This handout follows one nanobody as it is changed step by step against a heavy metal transport/detoxification protein from Actinomycetes. Every structure and every outcome here is a model's prediction; nothing has been measured at the bench, and whether any of these designs truly binds is unknown.

Target: MSSVSTTFTVNGMTCGHCVASVTEEISEIDGVQDVAVVLETGAVTVTSSHELDRASVEAAVTEAGYALT

Starting design: QVQLVESGGGLVQAGGSLRLSCAASGITFILFAMGWYRQAPGKERELVAGIEIDDGETYYADSVKGRFTISRDNAKNTVYLQMNSLKPEDTAVYYCAALIEDETYRLYWGQGTQVTVSS

Folding the sequences together gives this model.
């Protein structure tokens, strides 16, 4: 109720700074509480106080240099 | 719990140098990467430099290449940022960040240290 978890897939993350950049950009979205990444699959699980707009997540991932699937 | 403690910030004249340190403690998981971000007033936080612990690869923002060097102490979970040829536009709060792997990757942050470069 007070938090929501949503999983996105991010293409192109192959290294530590790639993961860190995606995580940092997503963390700047209002309401984001936690970001957990499975590097092997590109799965990014975002925990937030409210459901995030997909466009906002896509913008953050693109800002970091990567793409949502 | 993981704690990151920054030190070394302060006031310096343009053209000067500072060395930031970040010590990570409370780590019971794999430290994958460490790095530095900065946030100037009215601007978004940006990556400055990073180092991958596994292979030692480094990464720098274009704005600091050739002036800043990230390094680590192999015996400690500590990284350093040597900042040379400082410019007023380098003025910001510098945050240490650590990417820690515990089945998933998460990014942890320090409290920040102020760097002010005067002309």
């Amino acid at each position: 109720m007070s938090s929501v978890s949503t999983t996105f897939t991010v293409n192109g993350m192959t290294c530590g700074h790639c993961v860190a950049s995606v995580t940092e950009e997503i963390s700047e979205i209002d309401g984001v509480q936690d970001v957990a990444v499975v590097l092997e699959t590109g799965a990014v699980t975002v925990t937030s106080s409210h459901e995030l707009d997909r466009a906002s997540v896509e913008a953050a991932v693109t800002e970091a240099g990567y793409a949502l699937t | 719990q993981v704690q990151l403690v920054e030190s070394g910030g302060g006031l310096v004249q343009a053209g000067g140098s500072l060395r930031l340190s970040c010590a990570a403690s409370g780590i019971t998981f794999i430290l994958f990467a460490m790095g530095w971000y900065r946030q100037a007033p009215g601007k978004e936080r940006e990556l400055v430099a990073g180092i991958e612990i596994d292979d030692g690869e480094t990464y720098y923002a274009d704005s600091v290449k050739g002036r800043f060097t990230i390094s680590r102490d192999n015996a400690k979970n500590t990284v350093y940022l040597q900042m040379n040829s400082l410019k007023p536009e380098d003025t910001a709060v510098y945050y240490c960040a650590a990417l820690i792997e515990d089945e998933t990757y998460r990014l942890y942050w320090g409290q920040g240290t102020q760097v002010t470069v005067s002309s």

Residues are counted straight along each chain, so the nanobody numbers are not those of an antibody scheme.

In the starting design, the binder's CDR3 lies along the target strand from D34 to V37. Y105 pairs backbone to backbone with V37 and rests on V37 and L39, R106 forms a salt bridge with D34, and T104 touches A36. L99 and L107 cover a target helix at G16, V19, A20, T23 and E24. F32 in CDR1 and E52 in CDR2 meet the start of that helix near G16, and Y59 rests on H17. On the framework, R45 forms salt bridges with the target's E24 and E28. This is the first reference, and each design below is compared with the reference of its moment.

Design 1: T104D

Problem: T104, in CDR3, rests on the target's A36. For a short report, what is the expected effect of T104D on binding?

Solution: Expected to diminish binding, so the reference stays. The model finds no reliable placement for D104. A likely reason is that D sets a charge beside nonpolar A36, on a side chain too short to reach much else.

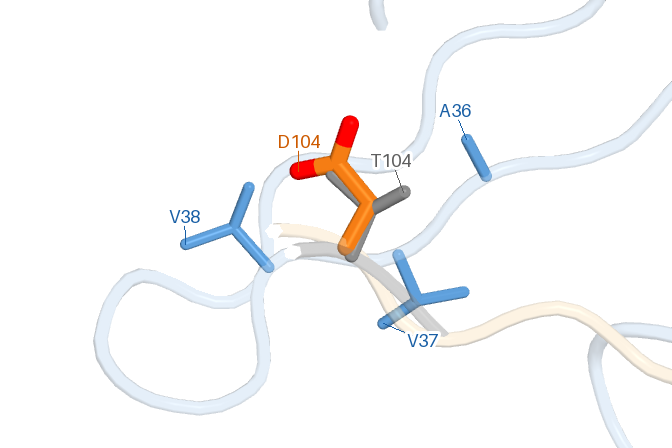
Close-up of T104D, with the old side chain in gray, the new one in orange and the target's A36, V37 and V38 in blue. These views use one predicted model apiece and draw its polar contacts as dashes; the description keeps to bonds found in a majority of the models.

Design 2: R106K/L107A

Problem: Two CDR3 neighbours change together. R106 packs on D34 and A36 and forms a salt bridge with D34; L107 packs on A20, T23 and E24. True or false: with R106K/L107A, the binder is no longer predicted to bind as well as the reference.

Solution: True; it is predicted to bind far less well, and the reference stays. Neither new residue is placed with confidence. K keeps the positive charge while A gives up much of L's nonpolar bulk, so lost cover over the helix may contribute, but the pair cannot be separated.

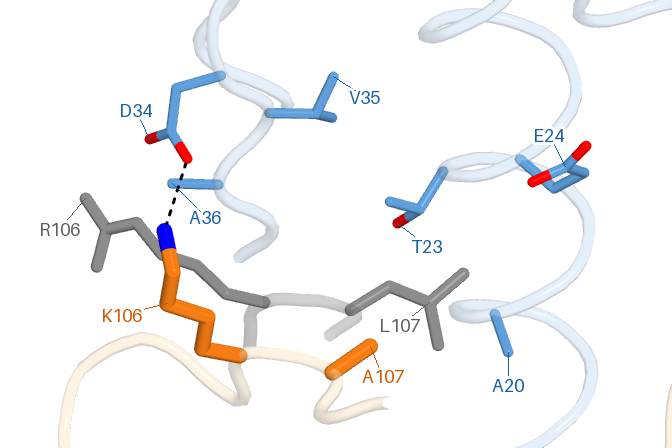
Close-up of R106K/L107A beside the target's A20, T23, E24, D34, V35 and A36.

Design 3: T104E

Problem: Position 104 comes up again, with T104 still resting on A36. Is T104E expected to be affinity-enhancing or affinity-reducing?

Solution: Expected to be neither; the two designs come out about level, and the reference stays. E104 packs on A36 and also on V38. E carries the same charge as D but is longer, which may let the carbon part of its side chain lie along the strand.

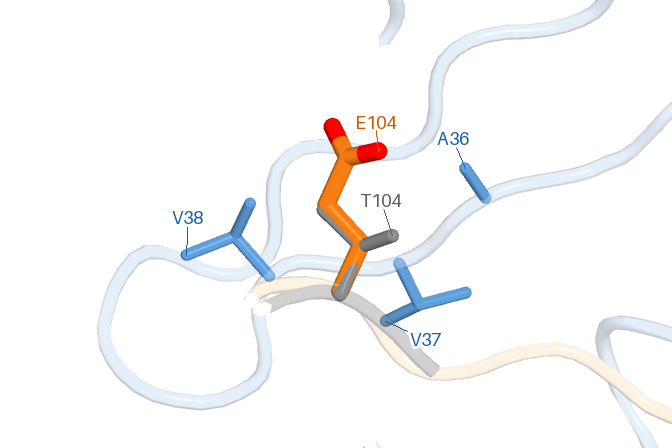
Close-up of T104E beside the target's A36, V37 and V38.

Design 4: F32Y/Y105E/R106K

Problem: F32 packs on G16. Y105 packs on V37 and L39 and shares a backbone pairing with V37. R106 holds D34 through a salt bridge. Does changing all three, as F32Y/Y105E/R106K, favour binding or disfavour it in the model?

Solution: It disfavours it, strongly, and the reference stays. None of the three new residues gets a trustworthy position. E105 would put a negative charge against nonpolar V37 and L39, a plausible source of trouble, though the three changes are not tested apart.

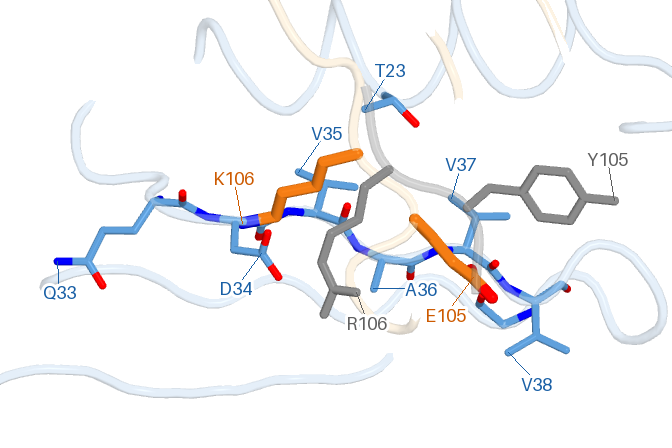
Close-up of Y105E and R106K, with the variant laid onto the earlier design's pose, beside the target's T23, Q33, D34, V35, A36, V37, V38 and A43.

Design 5: R106V

Problem: Now R106 changes alone. It packs on D34 and A36 and makes the salt bridge with D34. Is the predicted binding of the binder to the target lower or higher after R106V?

Solution: Lower, and the reference stays. The model is unsure where V106 goes. V has no charge, so it cannot replace the salt bridge with D34, and that loss probably accounts for the result.

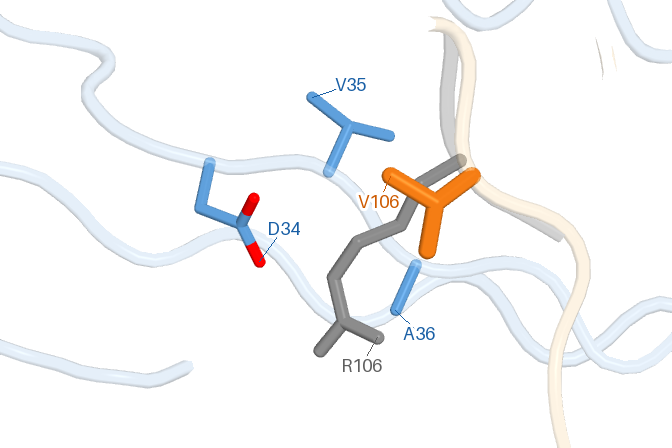
Close-up of R106V beside the target's D34, V35 and A36.

Design 6: Y59N/L99V/Y105R

Problem: Y59 in CDR2 packs on H17. L99 in CDR3 packs on G16 and V19. Y105 packs on V37 and L39 and pairs with V37's backbone. For a short report, what is the expected effect of Y59N/L99V/Y105R on binding?

Solution: Expected to diminish binding greatly; the reference stays. No new residue has a dependable position. N and V are smaller than the residues they replace, and R brings a charge to a nonpolar patch. Any of these could hurt, and the design does not say which does.

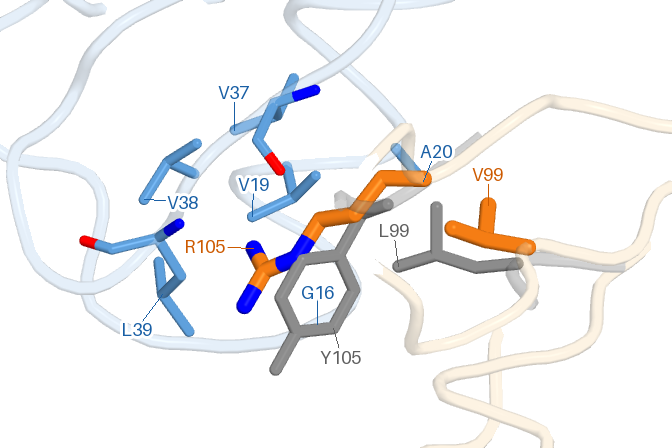
Close-up of L99V and Y105R, with the variant laid onto the earlier design's pose, beside the target's G16, V19, A20, V37, V38 and L39.

Design 7: Y105R/L107Y

Problem: Y105 again sits on V37 and L39 with its backbone pairing to V37, while L107 covers A20, T23 and E24. True or false: with Y105R/L107Y, the binder is no longer predicted to bind as well as the reference.

Solution: True; it is predicted to bind far less well, so the reference stays. Both new side chains lack a confident placement. As before, R105 would bring a charge to V37 and L39, which may be part of the cause; Y107 is also bulkier than L, and its share is unknown.

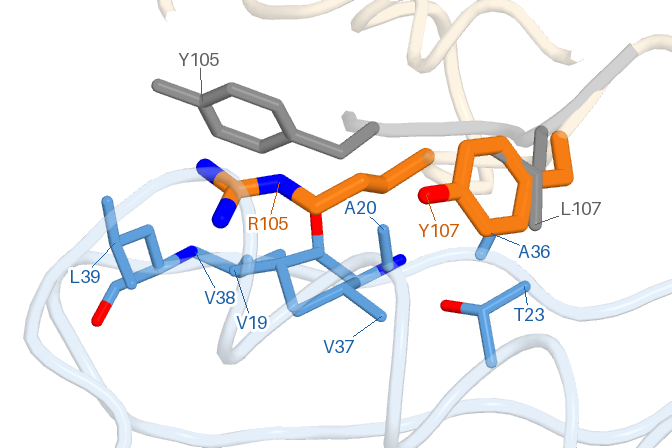
Close-up of Y105R/L107Y, with the variant laid onto the earlier design's pose, beside the target's V19, A20, T23, A36, V37, V38 and L39.

Design 8: F32W/Y59R/Y105H

Problem: F32 rests on G16, Y59 on H17, and Y105 on V37 and L39, with its backbone pairing to V37. Is F32W/Y59R/Y105H expected to be affinity-enhancing or affinity-reducing?

Solution: Expected to be strongly reducing; the reference stays. The model offers no firm position for W32, R59 or H105. H is aromatic like Y but smaller and more polar, so it may suit V37 and L39 less well. The other two changes could matter just as much.

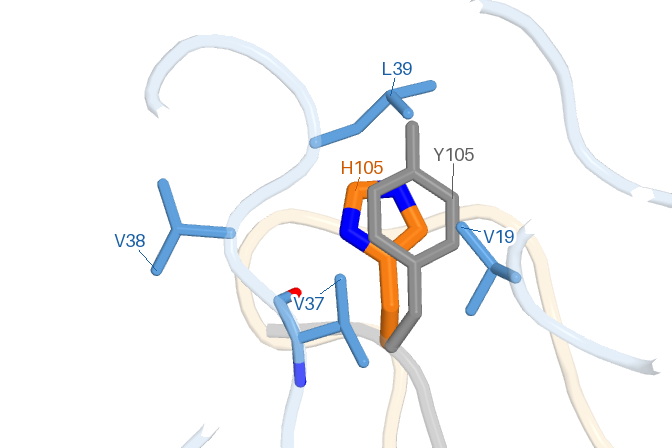
Close-up of Y105H beside the target's V19, V37, V38 and L39.

Design 9: F32S/T104F

Problem: F32 packs on G16, and T104 packs on A36. One change removes an aromatic ring from CDR1 and the other adds one to CDR3. Does F32S/T104F favour binding or disfavour it in the model?

Solution: It favours it, and this design becomes the reference. S32 has no steady contact with the target, while F104 packs on A36, V37 and V38. The larger nonpolar surface at 104 probably outweighs what is lost at 32, though the two were changed together.

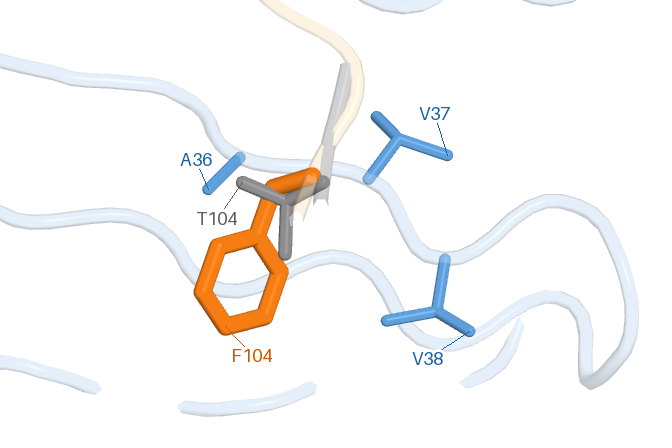
Close-up of T104F beside the target's A36, V37 and V38.

Design 10: S32I/F104I/L107V

Problem: In the new reference, S32 has no steady contact, F104 packs on A36, V37 and V38, and L107 packs on T23 and E24. Is the predicted binding lower or higher after S32I/F104I/L107V?

Solution: Much lower, and the reference stays. None of the three replacements is confidently placed. All are nonpolar, so polarity offers no ready explanation, and there are no reliable contacts to supply one.

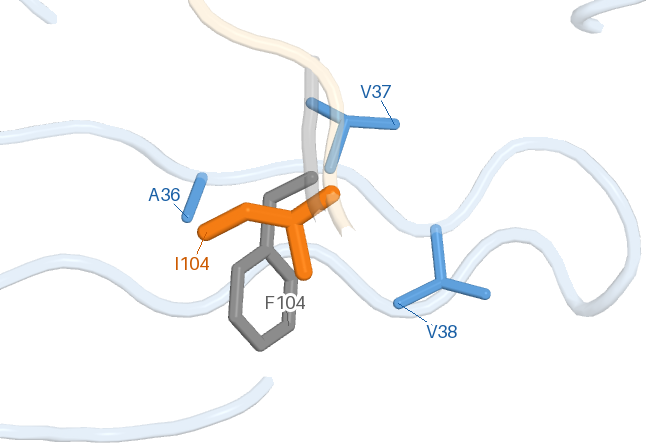
Close-up of F104I beside the target's A36, V37 and V38.

Design 11: Y59R

Problem: Y59 packs on H17, a short distance from the acidic E24 that R45 holds. For a short report, what is the expected effect of Y59R on binding?

Solution: Expected to diminish binding; the reference stays. R59 does find partners: it packs on E24, forms a salt bridge with it and hydrogen-bonds to S21. But the pose shifts, and R45 loses its salt bridges with E24 and E28, gaining a hydrogen bond to the backbone of S27. The new charge pairing seems to be paid for with older ones.

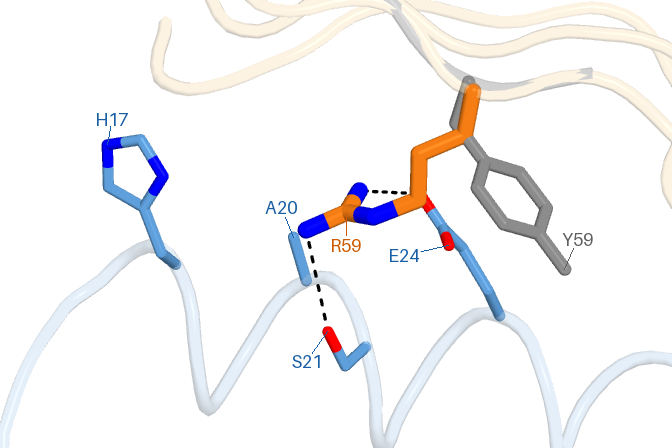
Close-up of Y59R, with the old binder laid onto the new pose, beside the target's H17, A20, S21 and E24.

Design 12: E52F/F104I/L107V

Problem: E52 packs on G16 and hydrogen-bonds to the backbone of H17. F104 packs on A36, V37 and V38, and L107 on T23 and E24. True or false: with E52F/F104I/L107V, the binder is no longer predicted to bind as well as the reference.

Solution: False; it is predicted to bind far better, and it becomes the reference. F52 packs on H17 and A20. I104 keeps only V38, while V107 packs on T23 and pairs backbone to backbone with V35. The pose shifts: R45 trades its salt bridges for hydrogen bonds to the backbones of S27 and V32, and Y59 leaves H17. Design 10 also carried F104I and L107V, so E52F is the likelier source of the gain, but that design had S32I too, and the comparison is not clean.

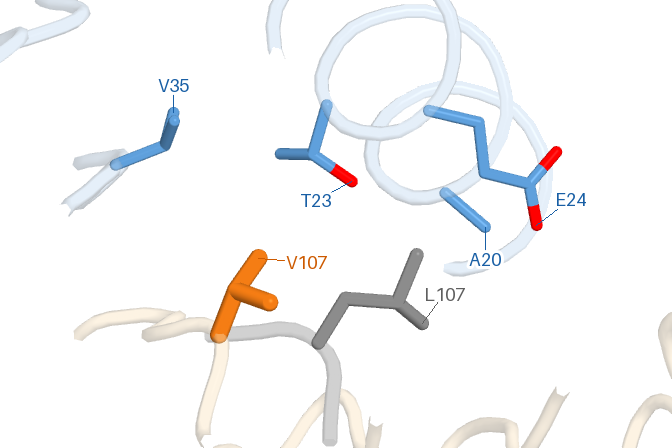
Close-up of L107V beside the target's A20, T23, E24 and V35.

Design 13: L99M/Y105K/V107D

Problem: In the new reference, L99 packs on V19 and A20. Y105 packs on G16, V19 and L39 and pairs with V37's backbone. V107 packs on T23 and pairs with V35's backbone. Is L99M/Y105K/V107D expected to be affinity-enhancing or affinity-reducing?

Solution: Expected to be strongly reducing; the reference stays. All three new residues are left without a confident position. K105 would set a charge among nonpolar V19 and L39, and D107 replaces another nonpolar side chain with a charged one. Either might be to blame.

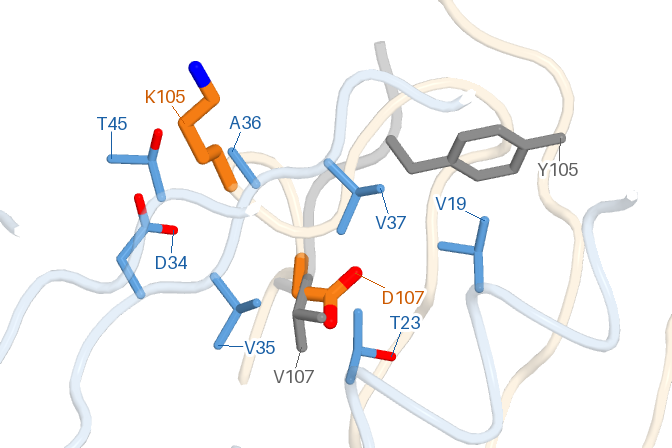
Close-up of Y105K and V107D, with the variant laid onto the earlier design's pose, beside the target's V19, T23, D34, V35, A36, V37 and T45.

Design 14: S32G/Y59D

Problem: S32 only grazes G16. Y59, in its shifted place, packs on E24 and hydrogen-bonds to it. Does S32G/Y59D favour binding or disfavour it in the model?

Solution: It disfavours it, and the reference stays. G32 has no steady contact, and D59 sits close to E24, negative against negative. Y37 gains a hydrogen bond to E24's backbone but no longer packs there, and D54 stops packing on H17. Repulsion between D59 and E24 is the probable main cost.

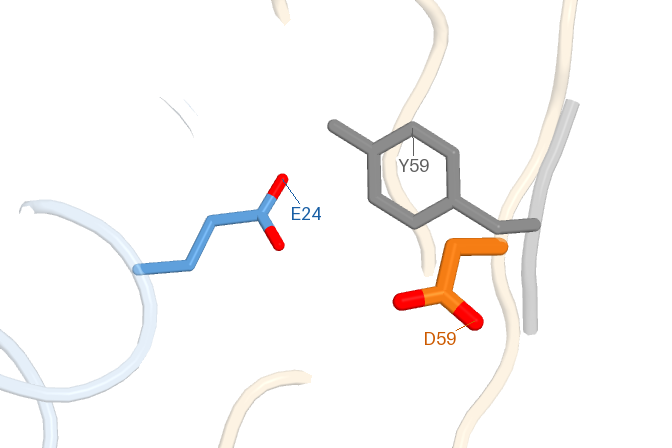
Close-up of Y59D beside the target's E24.

Design 15: D54E/V107L

Problem: D54 in CDR2 packs on H17 and hydrogen-bonds to it. V107 packs on T23 and pairs with V35's backbone. Is the predicted binding lower or higher after D54E/V107L?

Solution: Far lower, and the reference stays. E54 has no steady contact with the target. L107 keeps the backbone pairing with V35 but no longer packs on T23. E has the same charge as D on a longer side chain, so the difference in length may be what costs the H17 contact; how much each change matters is unresolved.

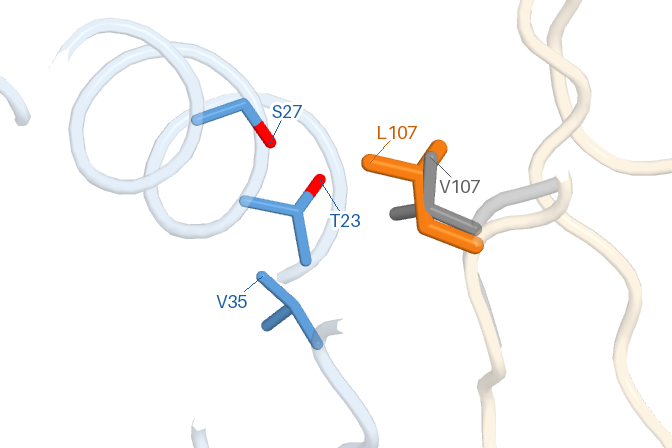
Close-up of V107L beside the target's T23, S27 and V35.

Design 16: S32I

Problem: S32 changes alone, from a position where it only grazes G16. For a short report, what is the expected effect of S32I on binding?

Solution: Expected to enhance binding, and this design becomes the reference. I32 packs on G16. Its larger nonpolar side chain probably covers the helix start better than small, polar S.

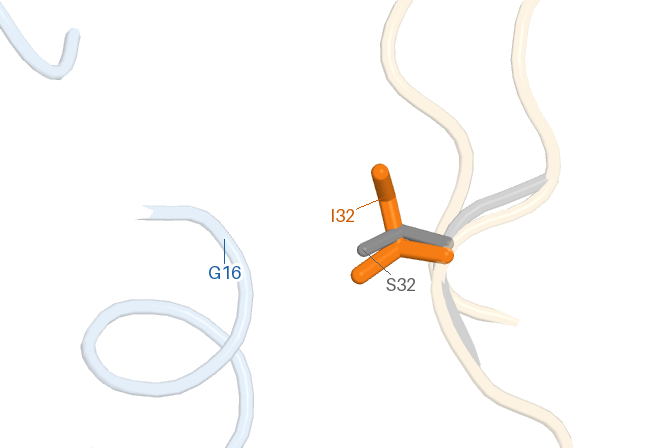
Close-up of S32I beside the target's G16.

That last design is the best of the series, predicted to bind far better than the start. It differs from the start by F32I/E52F/T104I/L107V.

Final design: QVQLVESGGGLVQAGGSLRLSCAASGITFILIAMGWYRQAPGKERELVAGIFIDDGETYYADSVKGRFTISRDNAKNTVYLQMNSLKPEDTAVYYCAALIEDEIYRVYWGQGTQVTVSS

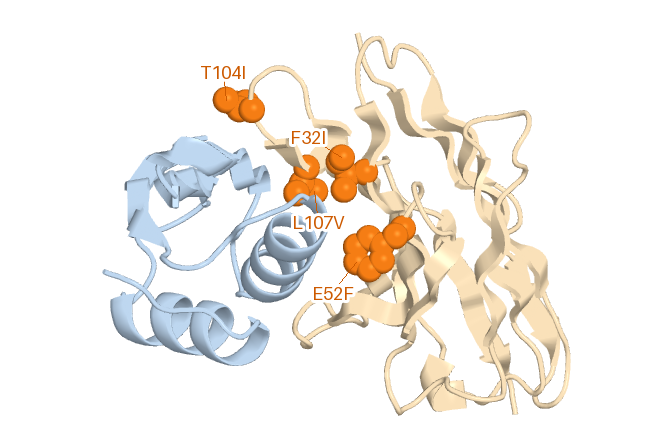
The whole final complex, with the target in pale blue, the binder in pale orange and the side chains that differ from the start as orange spheres.

What this target wants from a binder

The predictions favor a CDR3 that runs along the strand from D34 to V38 and also covers the neighbouring helix. Position 105 suits Y, whose ring packs on nonpolar residues while its backbone pairs with V37; E, R, H and K all appear in much weaker designs, though always with other changes. Position 106 wants R for its salt bridge with D34: V alone is worse, and K is seen only in failing combinations. Position 104 favors a nonpolar side chain, F or I, in the designs that improve; E is neutral and D is worse. At 107, V serves the final design, but its value depends on the company it keeps, and A, Y and D appear only in poor combinations. L99 is best left alone on present evidence, since V and M were tried only in failing groups.

Around the helix, F52 on H17 and A20 appears valuable, and D54 seems to suit H17 better than E does. Position 59 favors Y beside E24; R alone is worse there, and D brings like charges together. At 32, I helps in the final setting, although it also appears in an earlier failing combination. Above all, avoid placing charges against the nonpolar patch under Y105 or acids beside E24, and judge each change in the setting where it will be used.